Engineer: The target is the molybdopterin synthase sulfur carrier subunit from Thermodesulfobacteriota.

Target sequence: MGLLFMALKVFLSSTLRKYYPGYESSAGIDFHLEEGTSVAALLRNLKIPQKWVKIVMVDGVNAAFDHPLEGNERVAFFPPVGGG

Starting nanobody, numbered sequentially along the chain: QVQLVESGGGLVQTGGSLRLSCAASGRTDSIKSMGWFRQAPGKEREFVSSIILGIGRTFYANSVKGRFTISRDNAKNTVYLQMNSLKAEDTAVYYCAAARRILVNGPRPELYDYWGQGTQVTVSS

Predicted complex (target, then binder):
């Protein structure tokens, strides 16, 4: 029961939304991934170039690209924008 | 409210081809992903293929890669599953499914909000 309902949710900020037309911030993107998958691997699976991601937040906390994911987190990606 | 109607199932010989269609009607502007699942007698419903409608990105179960192709026709609110090089193990009821969310690699049936009634595909030797 529990593991079948655990899905990672991805939220995209600003210009990163262009990779997924139809993106709605209230829903995000549901992603099924294997436990232990890194943030970098998640970006590769999303087809978002890592160079366009400045900040990664995992469950509200800054994380590195090599951070391993369990598969139930809320992950937010923010681009390198000026003035911020 | 969304309704999904599958068609295109039938009887085909091993090595043959079939094309399944799934027509969506109702509030189709809310649908972000669609996919195909199948269920053989005595087995659990298994993922076959899916597509993110907005960008056309596709996903496939390993057992069908290279043989099956999912596609869409935006004007008709329809997705297709072209099934080539059919094998006996492809025999199943094929179900169309749709989700109101973008699903990246969404193989689990519980992620889908709407389901068709299914169409039988039978592959005989």
């Amino acid at each position: 029961m529990g593991l079948l309902f655990m899905a990672l949710k991805v939220f995209l900020s600003s210009t990163l939304r262009k990779y997924y037309p139809g993106y709605e911030s209230s829903a995000g993107i549901d992603f099924h991934l294997e436990e232990g998958t890194s943030v970098a691997a998640l970006l590769r699976n999303l087809k978002i170039p890592q160079k366009w991601v400045k900040i990664v937040m995992v469950d509200g906390v800054n994380a590195a690209f090599d951070h391993p994911l369990e598969g139930n987190e809320r992950v937010a990606f923010f681009p390198p924008v000026g003035g911020g | 409210q969304v309704q999904l109607v599958e068609s295109g199932g039938g009887l085909v010989q091993t090595g043959g081809s079939l094309r399944l269609s799934c027509a969506a009607s109702g509030r189709t502007d809310s649908i972000k992903s669609m996919g195909w699942f199948r269920q053989a007698p005595g087995k659990e419903r298994e993922f076959v293929s899916s597509i993110i409608l907005g960008i056309g990105r596709t996903f496939y179960a390993n057992s069908v890669k290279g043989r099956f192709t999912i596609s869409r026709d935006n004007a008709k609110n329809t997705v297709y599953l072209q099934m080539n090089s059919l094998k006996a193990e492809d025999t199943a009821v094929y179900y169309c499914a749709a989700a109101r969310r973008i699903l990246v690699n969404g193989p689990r049936p519980e992620l889908y909000d709407y389901w068709g009634q299914g169409t039988q595909v039978t592959v005989s030797s």

Analyst: All structures and binding effects here are model predictions, and experiments might show something different.

Engineer: What happens when the binder has proline in place of Gly54 and isoleucine in place of Val104?

Analyst: Computed binding stays about the same. Pro54 touches target Pro21. Ile104 keeps valine's contacts with target Tyr20, Ile29 and Phe31 and its backbone hydrogen bond to Asp30, adding another to His32. These additions bring no net gain, so the starting design remains the parent sequence.

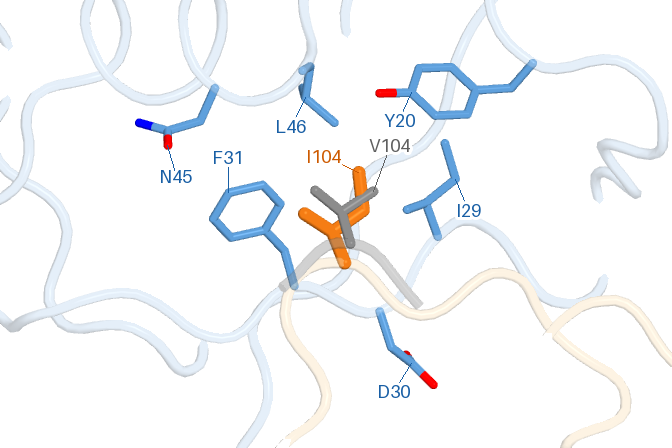
Isoleucine (orange) in place of Val104 (gray), with target residues including Tyr20, Ile29 and Phe31 in blue. In every panel, a dashed line is a polar contact in that particular model; only those that persist from model to model count as bonds in the text.

Engineer: What about serine in place of Lys32?

Analyst: That mutant is a poorer predicted binder. Binder Lys32 forms a salt bridge with target Glu24, which a short, neutral serine cannot replace. That probably explains the drop, though the mutant cannot be placed reliably on the target.

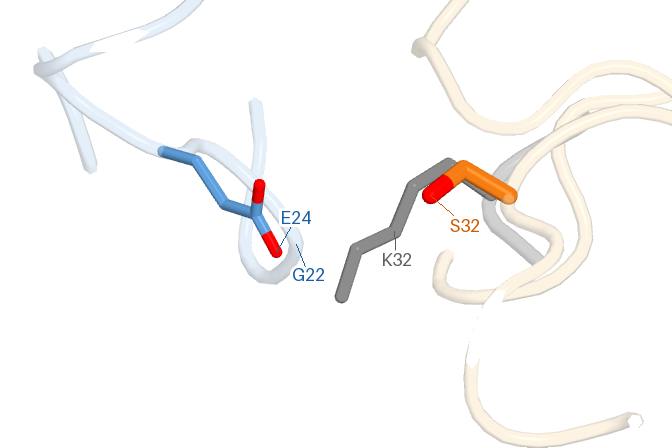
Serine in place of Lys32, with target Gly22 and Glu24.

Engineer: And glutamine in place of Lys32, with histidine in place of Arg57?

Analyst: Computed binding goes down, and the binding geometry is uncertain. Glutamine is longer than serine but still lacks a charge for target Glu24. Histidine may also fall short of arginine's hydrogen bonds to target Tyr20 and the Asn45 backbone. Either mutation could be responsible.

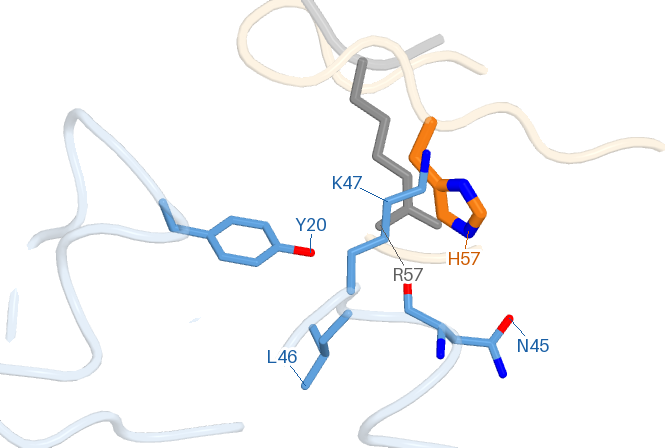
Histidine in place of Arg57, with target Tyr20, Asn45 and Lys47.

Engineer: How does histidine in place of Asn105 fare?

Analyst: Predicted binding is essentially unchanged, so the parent sequence stays. A hydrogen bond to the backbone of target His32 gives way to contact with Phe31. Elsewhere, binder Arg108 gains a hydrogen bond to the target's Phe5 backbone, while Val104 loses touch with target Ile29. The trades may cancel.

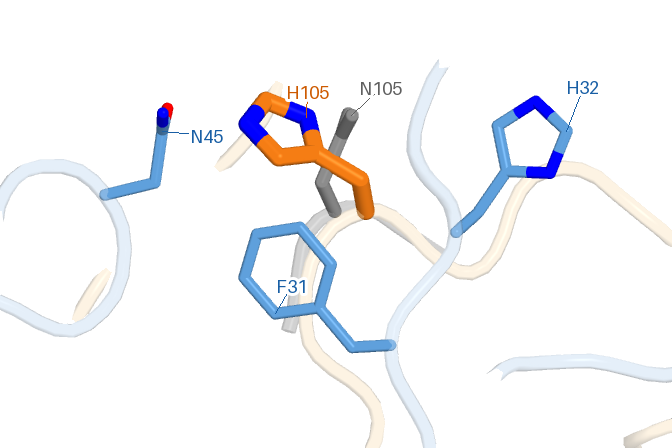
Histidine in place of Asn105, with target Phe31, His32 and Asn45.

Engineer: Phenylalanine in place of Leu103, together with valine in place of Asn105?

Analyst: This is a poorer predicted binder, with no dependable structure for the complex. Leu103 rests against target Asp30, where a rigid ring may fit badly, and valine's side chain cannot make asparagine's hydrogen bond to target His32. Their effects cannot be separated.

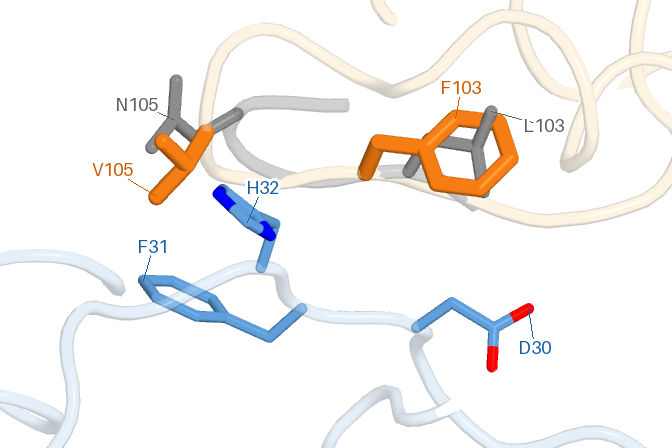
Phenylalanine in place of Leu103 and valine in place of Asn105, overlaid on the parent pose with target Asp30, Phe31 and His32.

Engineer: What comes of tyrosine in place of Arg101 and methionine in place of Leu103?

Analyst: Computed binding falls. Both original residues meet target Asp30, the arginine through a salt bridge. Losing that attraction may outweigh any relief of repulsion from nearby target Lys9, but the mutant's placement is unclear, and methionine could contribute.

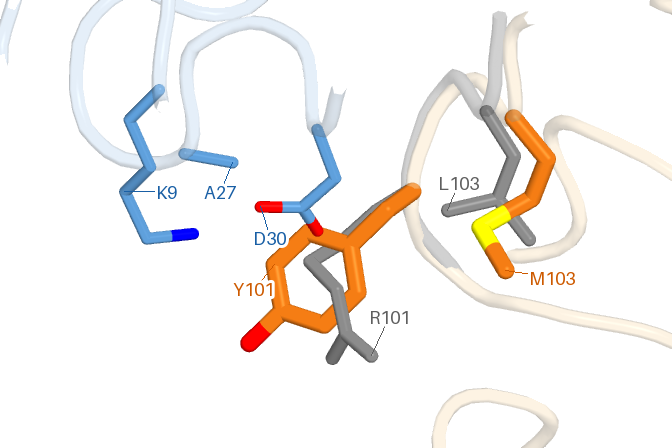
Tyrosine in place of Arg101 and methionine in place of Leu103, overlaid on the parent pose with target Lys9, Ala27 and Asp30.

Engineer: Suppose the binder has isoleucine in place of Val104 and leucine in place of Gly106.

Analyst: Computed binding goes up, and this becomes the parent sequence. Where glycine had no lasting contact, leucine lies against target Ala7, Asp30, Phe31 and His32. Ile104 again adds a backbone hydrogen bond to His32. Covering those target strands with a nonpolar side chain plausibly helps, although leucine is not seen alone.

Other binder residues adjust too. Lys32 gains a hydrogen bond to target Gly22, Arg57 trades its bond to target Tyr20 for one to Asn45, and Asn105 loses its bond to target His32.

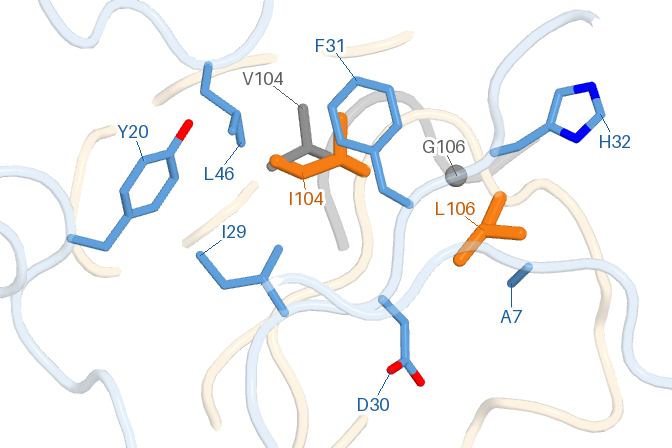
Isoleucine in place of Val104 and leucine in place of Gly106, with target Ala7, Tyr20 and Ile29 through His32.

Engineer: From there, what about valine in place of Ile102 and tryptophan in place of Glu110?

Analyst: The pair makes a poorer predicted binder. Val102 exchanges target Ile29 for Phe31, while position 110 has no steady partner before or after. The binder shifts, gaining contacts around target Asn45 to Lys47 but pulling its Lys32 off target Gly22 and Glu24. That lost salt bridge may be the cost.

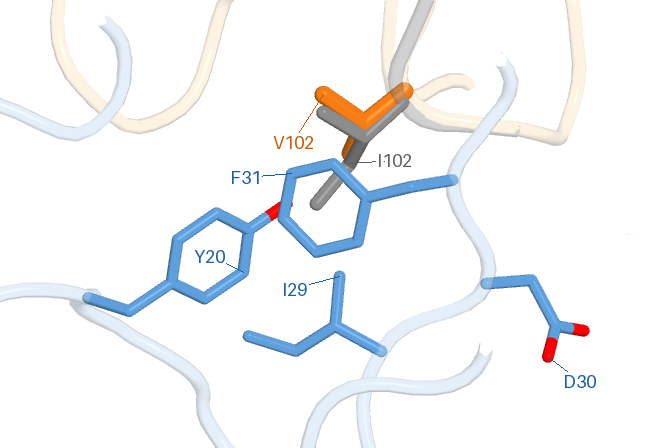
Valine in place of Ile102, with the parent overlaid on the new pose beside target Tyr20, Ile29 and Phe31.

Engineer: What does histidine in place of Asn105 do in this parent sequence?

Analyst: Computed binding rises sharply, and the mutation is carried forward. Asparagine here only touches target His32, whereas histidine meets both Phe31 and His32 and hydrogen-bonds to Asn45. The same mutation made little difference earlier. Perhaps Ile104 and Leu106 position the ring more favorably, and asparagine no longer has a hydrogen bond to give up.

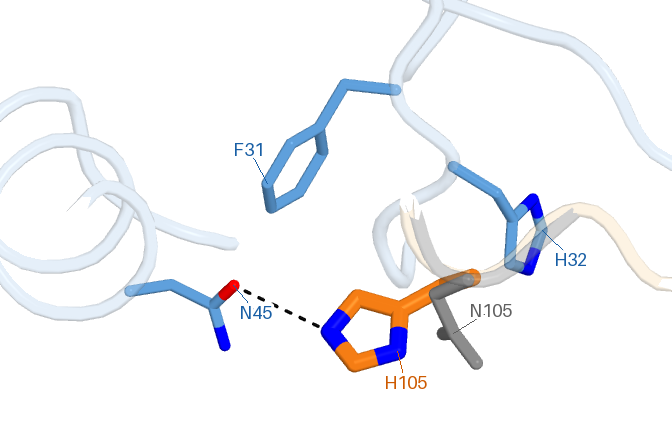
Histidine in place of Asn105, beside target Phe31, His32 and Asn45.

Engineer: And serine in place of both Gly54 and His105?

Analyst: That is a far poorer predicted binder, with no trustworthy placement. Gly54 only grazes target Pro21, so losing histidine's ring and its reach to target Asn45 seems the likelier cause. Serine at 54 could also restrict its loop.

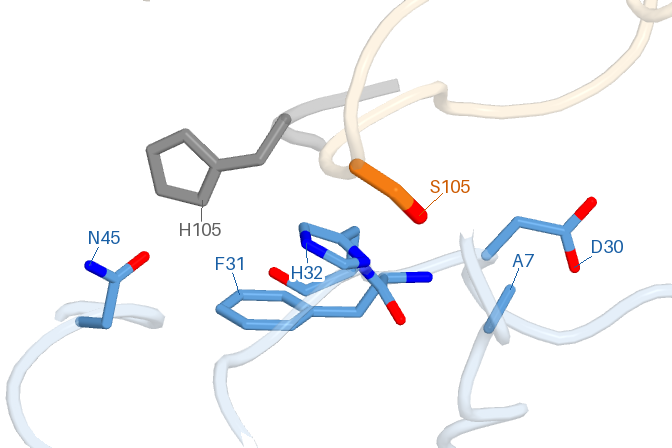
Serine in place of His105, overlaid on the parent pose with target Phe31, His32 and Asn45.

Engineer: How about asparagine in place of Ser33, with leucine in place of Ile52?

Analyst: This mutant is a better predicted binder and becomes the parent sequence. Neither original residue has a steady target contact. Asn33 still has none, Leu52 just brushes target Tyr20, and binder Arg57 settles against target Lys47. Such small changes do not really explain the gain.

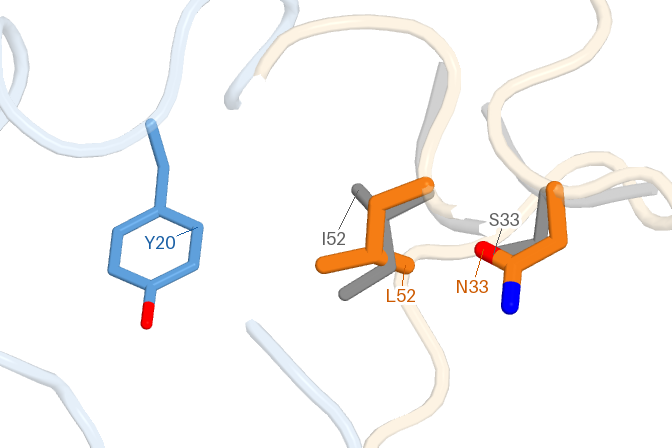
Leucine in place of Ile52 and asparagine in place of Ser33, with target Tyr20.

Engineer: Leucine in place of both Ile55 and Pro107?

Analyst: Computed binding goes down. Leu55 keeps isoleucine's contacts with target Tyr20 and Pro21, and position 107 has no stable contact either way. Binder His105 loses touch with target His32, however, possibly because proline helps hold the loop's shape.

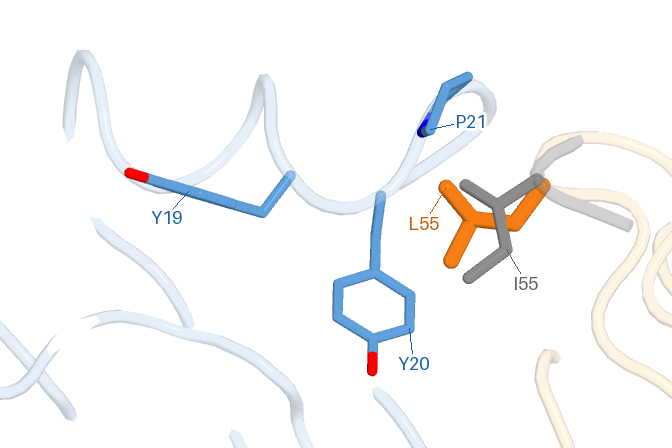
Leucine in place of Ile55, with target Tyr19, Tyr20 and Pro21.

Engineer: What if leucine in place of Ile55 comes with proline in place of Leu111?

Analyst: Predicted binding drops here too. Position 55 keeps its partners and 111 still has none, but binder Lys32 loses its hydrogen bond to target Gly22, and binder Arg57 and Leu106 come away from target Lys47 and Phe31, respectively. Proline may distort the loop, or Leu55, shared with the previous mutant, may fit less well.

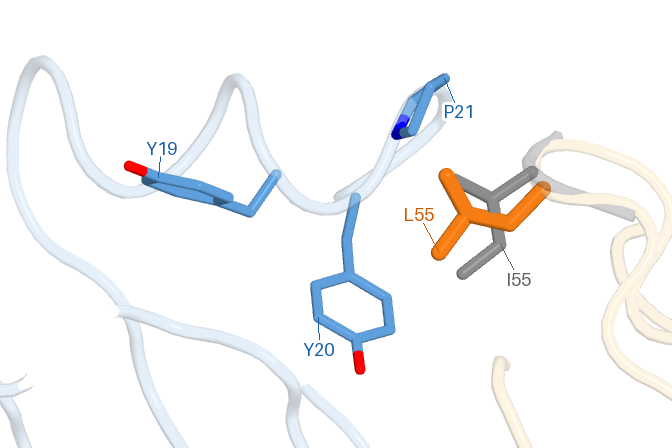
Leucine in place of Ile55, beside target Tyr19, Tyr20 and Pro21.

Engineer: Tyrosine in place of Arg57, plus aspartate in place of Leu106?

Analyst: Computed binding falls steeply, leaving the complex poorly defined. Tyrosine may not reproduce arginine's hydrogen bonds to target Asn45. Aspartate would replace leucine's nonpolar surface with a negative charge near target Asp30. Both could hurt.

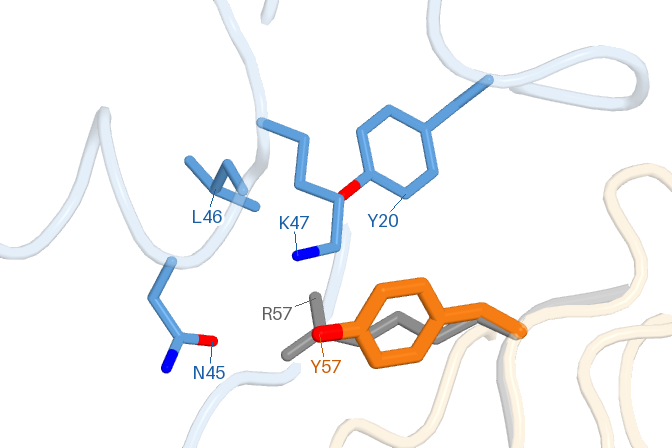
Tyrosine in place of Arg57, overlaid on the parent pose with target Tyr20, Asn45 and Lys47.

Engineer: What about threonine in place of His105 and asparagine in place of Leu106?

Analyst: The result is a much poorer predicted binder, whose contacts cannot be read with confidence. The original pair covers target Ala7 and Asp30 through His32 and reaches Asn45. A shorter residue at 105 and a polar one at 106 probably cover that surface poorly.

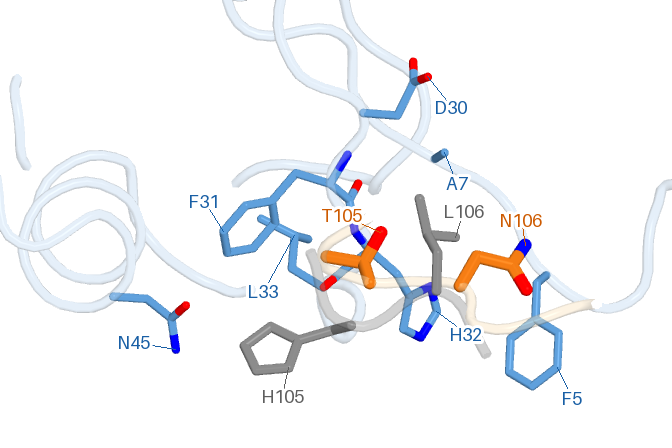
Threonine in place of His105 and asparagine in place of Leu106, overlaid on the parent pose with target Ala7, Phe31, His32 and Asn45.

Engineer: And proline in place of Arg101, with histidine in place of Leu103?

Analyst: Computed binding goes far down, and no clear binding mode emerges. Proline removes the salt bridge to target Asp30 and may disturb the neighboring backbone pairing, while histidine changes leucine's contact with that same aspartate. Neither mutation can be singled out.

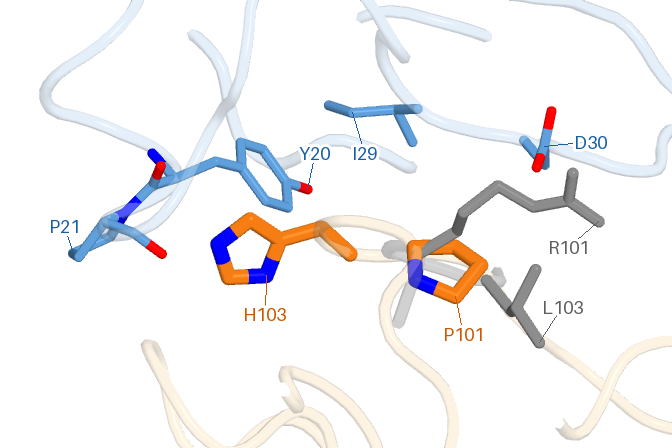
Proline in place of Arg101 and histidine in place of Leu103, overlaid on the parent pose with target Tyr20, Ile29 and Asp30.

Engineer: Which design comes out best overall?

Analyst: The one carrying Asn33, Leu52, Ile104, His105 and Leu106. It is a far better predicted binder than the start, with a confidently modelled interface.

Final sequence: QVQLVESGGGLVQTGGSLRLSCAASGRTDSIKNMGWFRQAPGKEREFVSSILLGIGRTFYANSVKGRFTISRDNAKNTVYLQMNSLKAEDTAVYYCAAARRILIHLPRPELYDYWGQGTQVTVSS

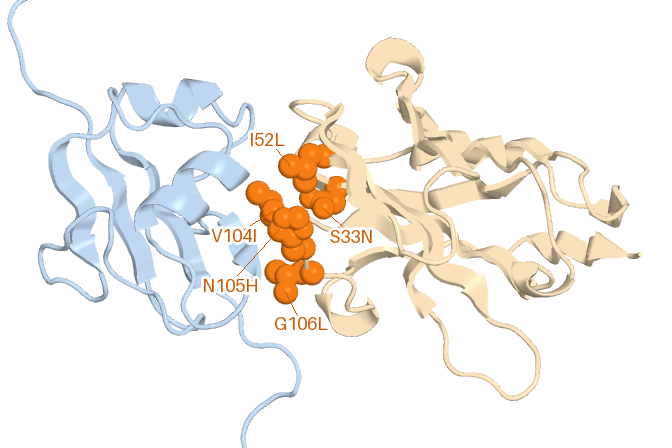
The final complex, with the target pale blue, the binder pale orange and side chains that differ from the start as orange spheres.

Engineer: So what does this target want from a binder?

Analyst: The predictions favor a CDR3 loop that pairs its backbone with the target strand at Asp30 and His32. Along that loop, they favor nonpolar Ile102 and Ile104 against target Tyr20 and Ile29, histidine at 105 reaching target Phe31 and Asn45, and leucine at 106 covering target Ala7 and the strand.

Around that core, they favor positive charges at binder positions 32 and 101 for target Glu24 and Asp30, Arg57 donating hydrogen bonds to target Asn45, and Ile55 against target Tyr20 and Pro21. Binder Asn33 and Leu52 help as a pair, for unclear reasons.

They argue against removing those charges, shrinking 105, making 106 polar, or replacing Ile55 or Leu103. Apart from Lys32, these cautions rest on paired mutations, so each position's share is uncertain.